A glutamate sat on a helix of our target, an XRE-family helix-turn-helix transcriptional regulator from Actinomycetes, with two leucines and a pair of arginines nearby. Facing it was a nanobody. Nothing here was measured experimentally: structures and binding effects alike were computational predictions.

The target: MSERAVPVTSEPPPLWREVLGARLRRMRQRRRLTLTETAALAGISPQYLSEVERGRKDPSSEMISAITGALGVDLAQVLDLTARDLRSGHTLHLLPRDPGASVLAMAA

The starting nanobody, numbered sequentially along its chain: QLQLVESGGGLVQAGGSMRLSCAASRNTILILAGWHRQAPGKQRELVAKIVANLKTYADSVKGRFTISRDNTKNTVYLQMNSLKVEDTAVYYCAARELRDSETYWGQGTQVTVSS

Computed backbone of the complex, before any changes:
């Protein structure tokens, strides 16, 4: 029986807006806020907020401020967590594709 | 510590009206402010919730109850019209502050609707 590991494929790093959107969605869900409630608090449409969370829109500084205000979080906290998310995705992107060798551990 | 104090409950005849008030202990931004109720032998259920301009009602009270907010008094209201015996319950105010993920509850106020 072969114990060959599944290769790790190299993918391009995610766009900044995708990492930011995912982070905002996560923060919203942890605060137990629906998309509609958050949009109402931010003064934007639920459709627009959905597009931001999915990384389909580049929100302006004013829109980011409205969304973070609706979530009750500081922009610095959002930026810090988003940067951490980006580094984690960047690190995984660098893993080599190697079907027959041991998986190299990434340095912390 | 945020404290929520309900008032306005009591005894009312079916078909009557009553207004509940919920005052917060400090001037703050409340989100997810609302009213829940618990009848004897039943689970607590959402009655009405207000988020910015967005008002949400349980189907059983839609058209009869109106939630509102007076931000200058830091108070949330529940206007209850066309009251029915099944509206008899302890009514609880609940709210969350903008920067706090915890929901705060009042002590409850009894509403009794007699036939």
């Amino acid at each position: 029986m072969s114990e060959r590991a599944v290769p790790v494929t190299s993918e391009p790093p995610p766009l900044w807006r995708e990492v930011l959107g995912a982070r905002l969605r996560r923060m919203r869900q942890r605060r137990r806020l629906t998309l509609t409630e958050t949009a109402a608090l931010a003064g934007i449409s639920p459709q627009y907020l959905s597009e931001v969370e999915r990384g389909r829109k580049d929100p302006s500084s004013e829109m980011i401020s409205a969304i973070t205000g609706a979530l009750g979080v500081d922009l610095a906290q959002v930026l810090d967590l988003t940067a951490r998310d980006l580094r984690s995705g960047h690190t995984l992107h660098l893993l080599p594709r190697d079907p027959g060798a041991s998986v190299l551990a990434m340095a912390a | 510590q945020l404290q929520l104090v309900e008032s306005g409950g009591g005894l009312v005849q079916a078909g009557g009206s009553m207004r509940l008030s919920c005052a917060a202990s400090r001037n703050t931004i409340l989100i997810l402010a609302g009213w829940h109720r618990q009848a004897p032998g039943k689970q607590r259920e959402l009655v009405a919730k207000i988020v910015a301009n967005l008002k949400t009602y349980a189907d059983s009270v839609k058209g009869r109850f109106t939630i509102s907010r007076d931000n200058t008094k830091n108070t949330v209201y529940l206007q209850m019209n066309s009251l029915k015996v099944e509206d008899t319950a302890v009514y609880y105010c609940a709210a969350r502050e903008l920067r706090d993920s915890e929901t705060y509850w009042g002590q409850g106020t009894q509403v009794t609707v007699s036939s």

That glutamate, Glu37, formed a salt bridge with binder Lys49. Around it, the binder's CDR1 (Ile31, Leu32) and CDR2 (Val51, Ala52, Leu54) covered target Leu33, Glu37, Ala40 and Leu41, while CDR3 reached target Arg31, Gly72 and Asp74. This was our first template, the design to which changes were made.

The complex bearing L32I+A33M was predicted to be tighter than the template's. In CDR1, Leu32 had rested against target Leu33 and Glu37, whereas isoleucine only grazed them, and position 33 made no lasting contact either way. Binder Arg96 gained a hydrogen bond to the backbone of target Arg32, so the benefit may have been indirect. This variant became the template.

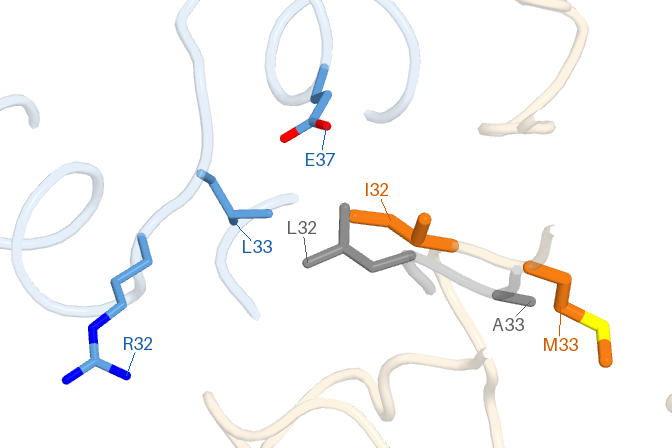
L32I+A33M, with old side chains gray, new ones orange, and target Arg32, Leu33 and Glu37 blue. Throughout, dashed lines are the polar contacts of just the one model drawn; the description keeps to bonds found in a majority of the models.

Next came L54K+L98Y+S101Y, and the computed outcome was a steep decline. Binder Leu54 had lain against target Thr36 and Ala40, Leu98 against Gly72, and Ser101 had brushed Arg31 and Arg32. The variant could not be placed reliably; perhaps charge or aromatic bulk disturbed those contacts.

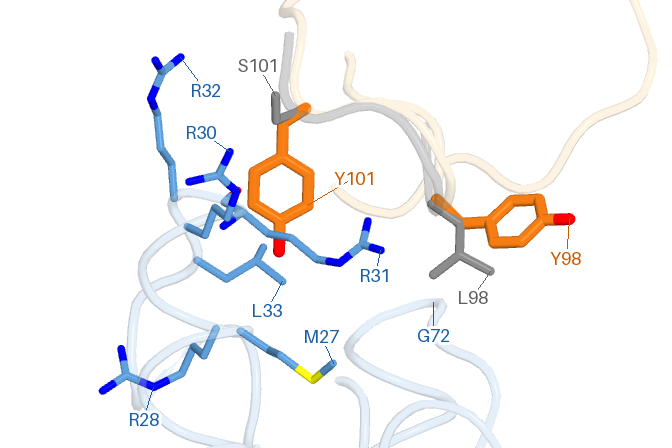
L98Y+S101Y laid onto the template's pose, near target Arg31, Arg32 and Gly72.

Introducing I29V+E102D gave no real shift in predicted binding. Each side chain lost a carbon, and neither held a steady target contact before or after. The template stayed.

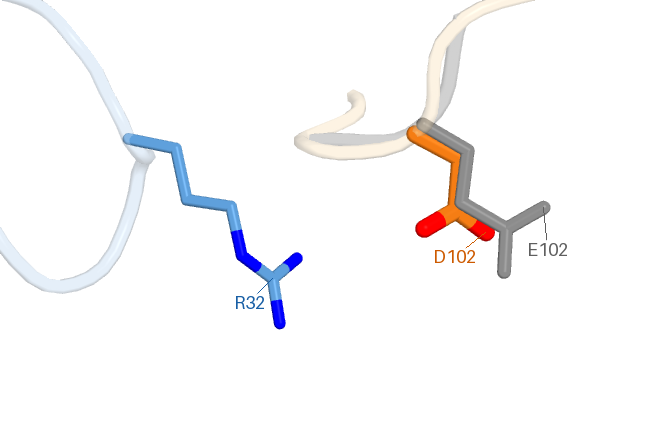
E102D beside target Arg32.

Against the target, the K55I+R96K+R99G form was predicted to perform better than the template. In CDR3, Lys96 kept the contact with target Leu33 and the hydrogen bond to Arg31's backbone, but lost the one to Arg32. Gly99 gave up arginine's hydrogen bond to the backbone of target Gly72, and binder position 55 stayed out of contact. Meanwhile binder Ile31, Ile32 and Ala52 gained contacts with target Leu33, Glu37 and Leu41, respectively. A slimmer CDR3 may have let the other loops settle closer. All three changes were carried forward.

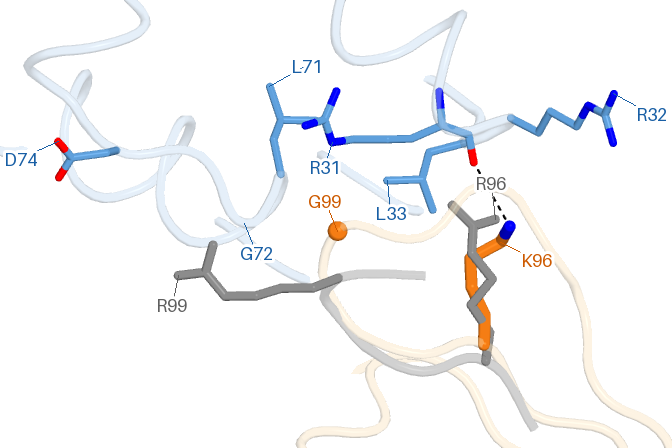
R96K+R99G with target Arg31, Arg32, Leu33 and Gly72.

With G99D+S101M, the modelled complex was much looser. Binder Met101 extended serine's contact with target Arg31 to Leu33 and Leu71, but Asp99 lost glycine's light touch, and the contacts just gained by CDR1 and CDR2 disappeared. Extra contact in one loop apparently came at the others' expense.

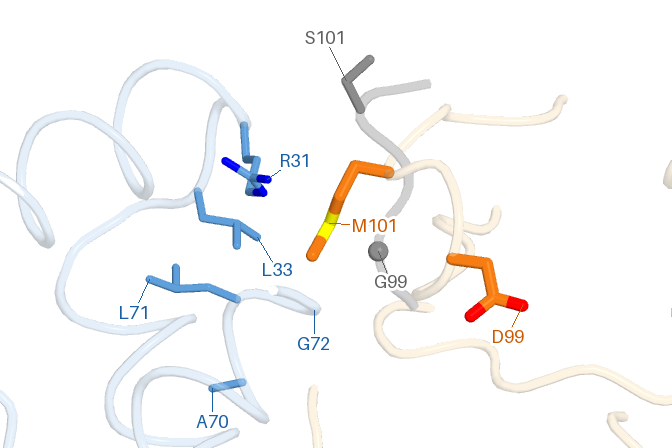
G99D+S101M, with the old binder laid onto the new pose, near target Arg31, Leu33 and Leu71.

The binder then received I32L+V51L+L54I, and predicted binding fell sharply. Its Ile32 had met target Glu37, Val51 both Glu37 and Leu41, and Leu54 Ala40. No dependable pose emerged. All three stayed hydrophobic, which suggests that size and branching mattered along this helix.

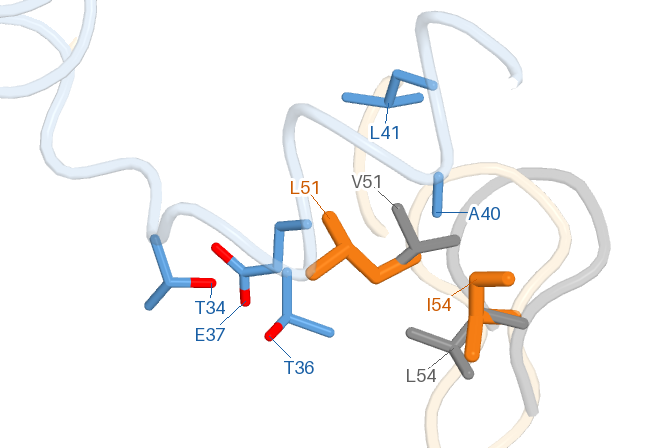
V51L+L54I laid onto the template's pose, near target Glu37, Ala40 and Leu41.

Introducing I31M+K96Y+L98S+S101Y brought a large decline in expected binding. Binder Ile31 had spanned target Leu33 and Leu41, and tyrosine at 96 lacked the flexible amine suited to the backbone of target Arg31. With the pose uncertain, no single change could be blamed.

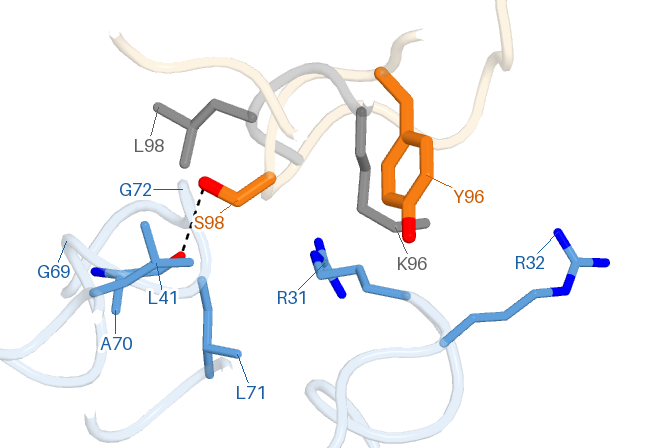
K96Y+L98S with target Arg31, Arg32, Leu71 and Gly72.

The I31Y+G99D form performed far worse than the template in the predictions. Its placement was unresolved, but a ring may have fitted poorly where binder Ile31 met the two target leucines, or a carboxylate where Gly99 skimmed target Arg31, Leu71 and Gly72.

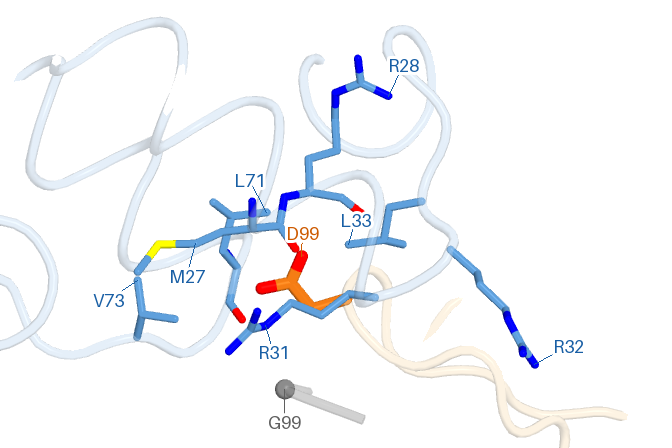
G99D laid onto the template's pose, near target Arg31, Leu33 and Leu71.

The complex carrying L54V+G99A was also expected to be much looser. No trustworthy arrangement was found. Valine may have fallen short of target Ala40, which leucine had reached, or alanine may have restricted a CDR3 shape that glycine allowed.

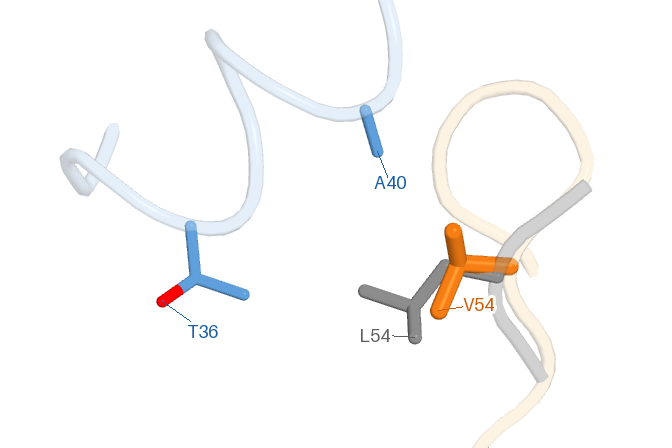
L54V laid onto the template's pose, beside target Thr36 and Ala40.

The next changes were I31V+G99Y, and the computed result was a large decline. Binder Val31, a carbon shorter, kept target Leu41 but lost Leu33, while Tyr99 leaned on target Gly72. That new contact plausibly failed to make up for the thinner hydrophobic cover.

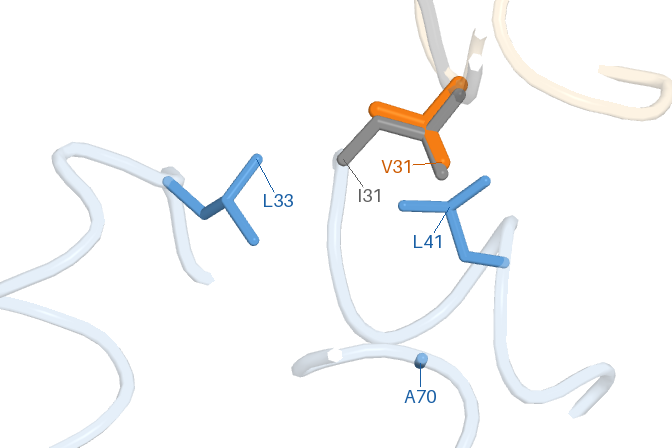
I31V with target Leu33, Leu41 and Ala70.

Introducing I31L+K49R+K96T+S101N cut predicted binding severely. All four binder positions had touched the target, including the lysines bonded to its Glu37 and the backbone of its Arg31. Arginine kept the charge with a different geometry, and threonine lacked lysine's reach, but without a credible pose these remained only possible causes.

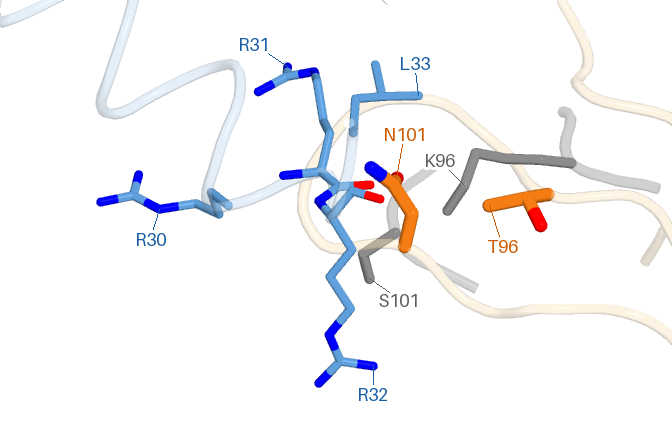
K96T+S101N laid onto the template's pose, near target Arg31, Arg32 and Leu33.

Against the target, the I29V+T56I+D100E+E102D form was computed to do better. Binder Asp102 formed a salt bridge with target Arg32, which glutamate had only grazed. Binder position 100 still brushed target Arg31, and 29 and 56 made no steady contact. The bridge offered a likely explanation, yet recall that I29V+E102D had made no difference earlier, so it may have depended on the altered CDR3 around it. This variant became the template.

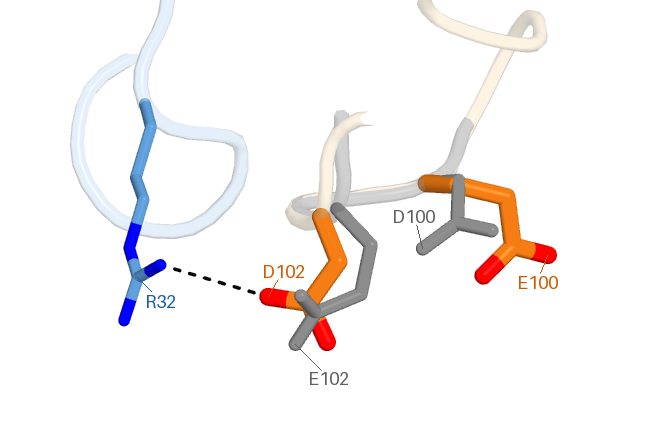
D100E+E102D beside target Arg32.

With M33A+G99R+E100S+D102E, the complex was predicted to be far looser. Binder Arg99 recovered its hydrogen bond to the backbone of target Gly72, and Leu98 gained a backbone hydrogen bond with target Arg31. But the Arg32 salt bridge went, as did the contacts of binder Ile31 with target Leu33 and binder Ser101 with target Arg31. The added hydrogen bonds seemingly did not repay those losses.

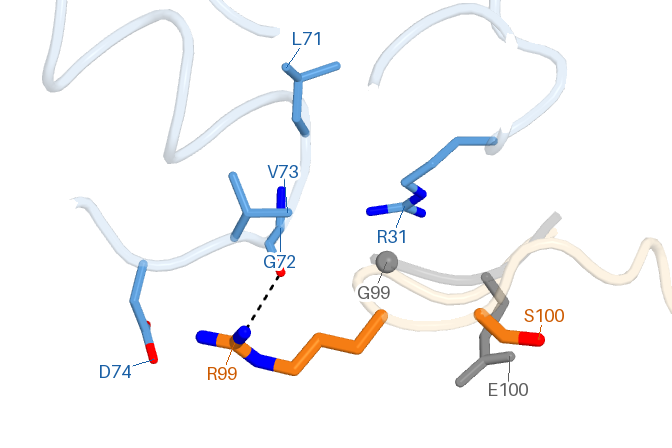
G99R+E100S with target Arg31, Gly72 and Asp74.

Then came A52F+K96E+L98S, and modelled binding dropped steeply. The variant found no convincing position. Phenylalanine may have crowded target Leu41 where alanine had fitted, glutamate could not donate lysine's hydrogen bond to target Arg31, and serine offered target Gly72 less surface than leucine.

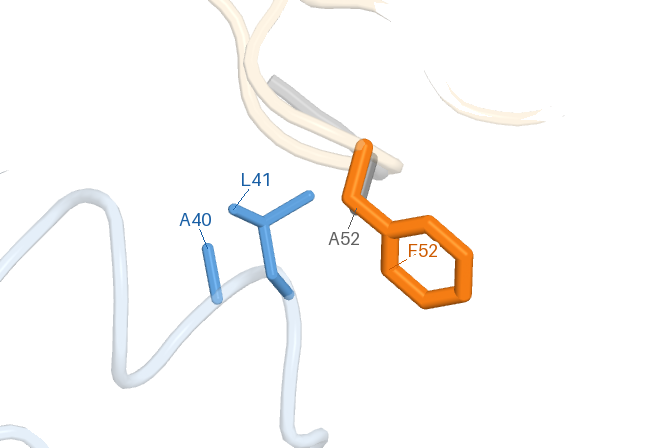
A52F laid onto the template's pose, beside target Ala40 and Leu41.

Introducing S101D+D102W produced a large predicted loss. Binder Ser101 had sat against target Arg31, and Asp102 had paired with Arg32. The new geometry was uncertain, but moving the acid one position along, with a bulky tryptophan in its old place, appeared to be no substitute.

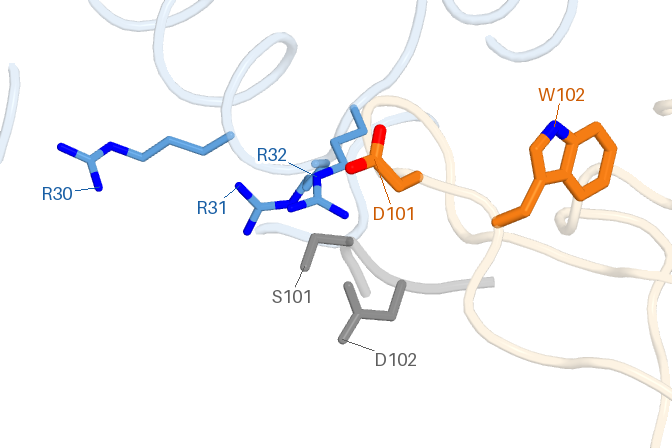
S101D+D102W laid onto the template's pose, near target Arg30, Arg31 and Arg32.

The L54I+G99E+S101R form was predicted to perform far worse than the template. It could not be positioned with confidence. Isoleucine altered the branching against target Ala40, glutamate filled space that glycine had left open, and arginine put a like charge where serine had met target Arg31; any of these might have hurt.

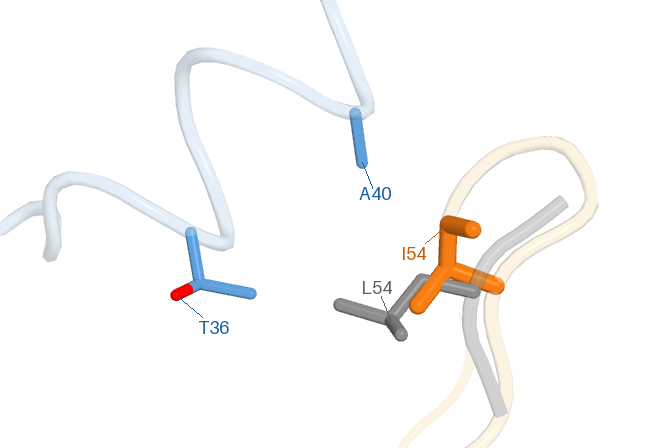
L54I laid onto the template's pose, beside target Thr36 and Ala40.

The best design therefore combined L32I+A33M, K55I+R96K+R99G and I29V+T56I+D100E+E102D. It was predicted to bind far better than the start, with a confidently modelled interface.

Its sequence: QLQLVESGGGLVQAGGSMRLSCAASRNTVLIIMGWHRQAPGKQRELVAKIVANLIIYADSVKGRFTISRDNTKNTVYLQMNSLKVEDTAVYYCAAKELGESDTYWGQGTQVTVSS

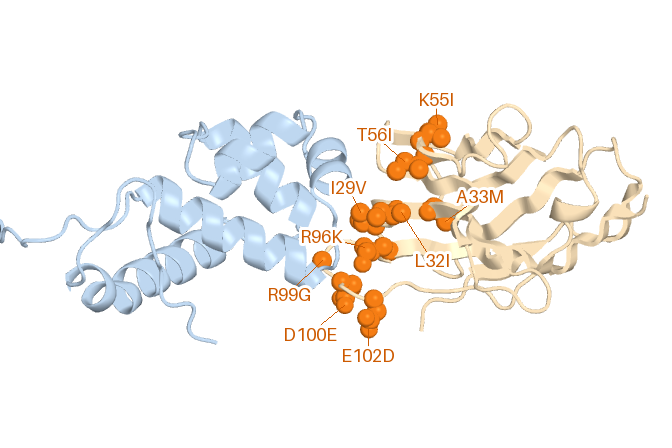
The whole final complex, with the target pale blue, the binder pale orange and side chains differing from the start as orange spheres.

So what did this target want? The predictions favored closely fitted aliphatic side chains over its Leu33, Glu37, Ala40 and Leu41, supplied by binder Ile31, Ile32, Val51, Ala52 and Leu54, with Lys49 answering the glutamate's charge. In CDR3 they favored Lys96 for the backbone of target Arg31, Leu98 against target Gly72, small residues at 99 and 101, and Asp102 for target Arg32. They disfavored variants that enlarged binder Gly99 or Ser101, reshaped that aliphatic set, or traded packing and a salt bridge for extra hydrogen bonds. Since changes always came in groups, each single-position preference remained an inference.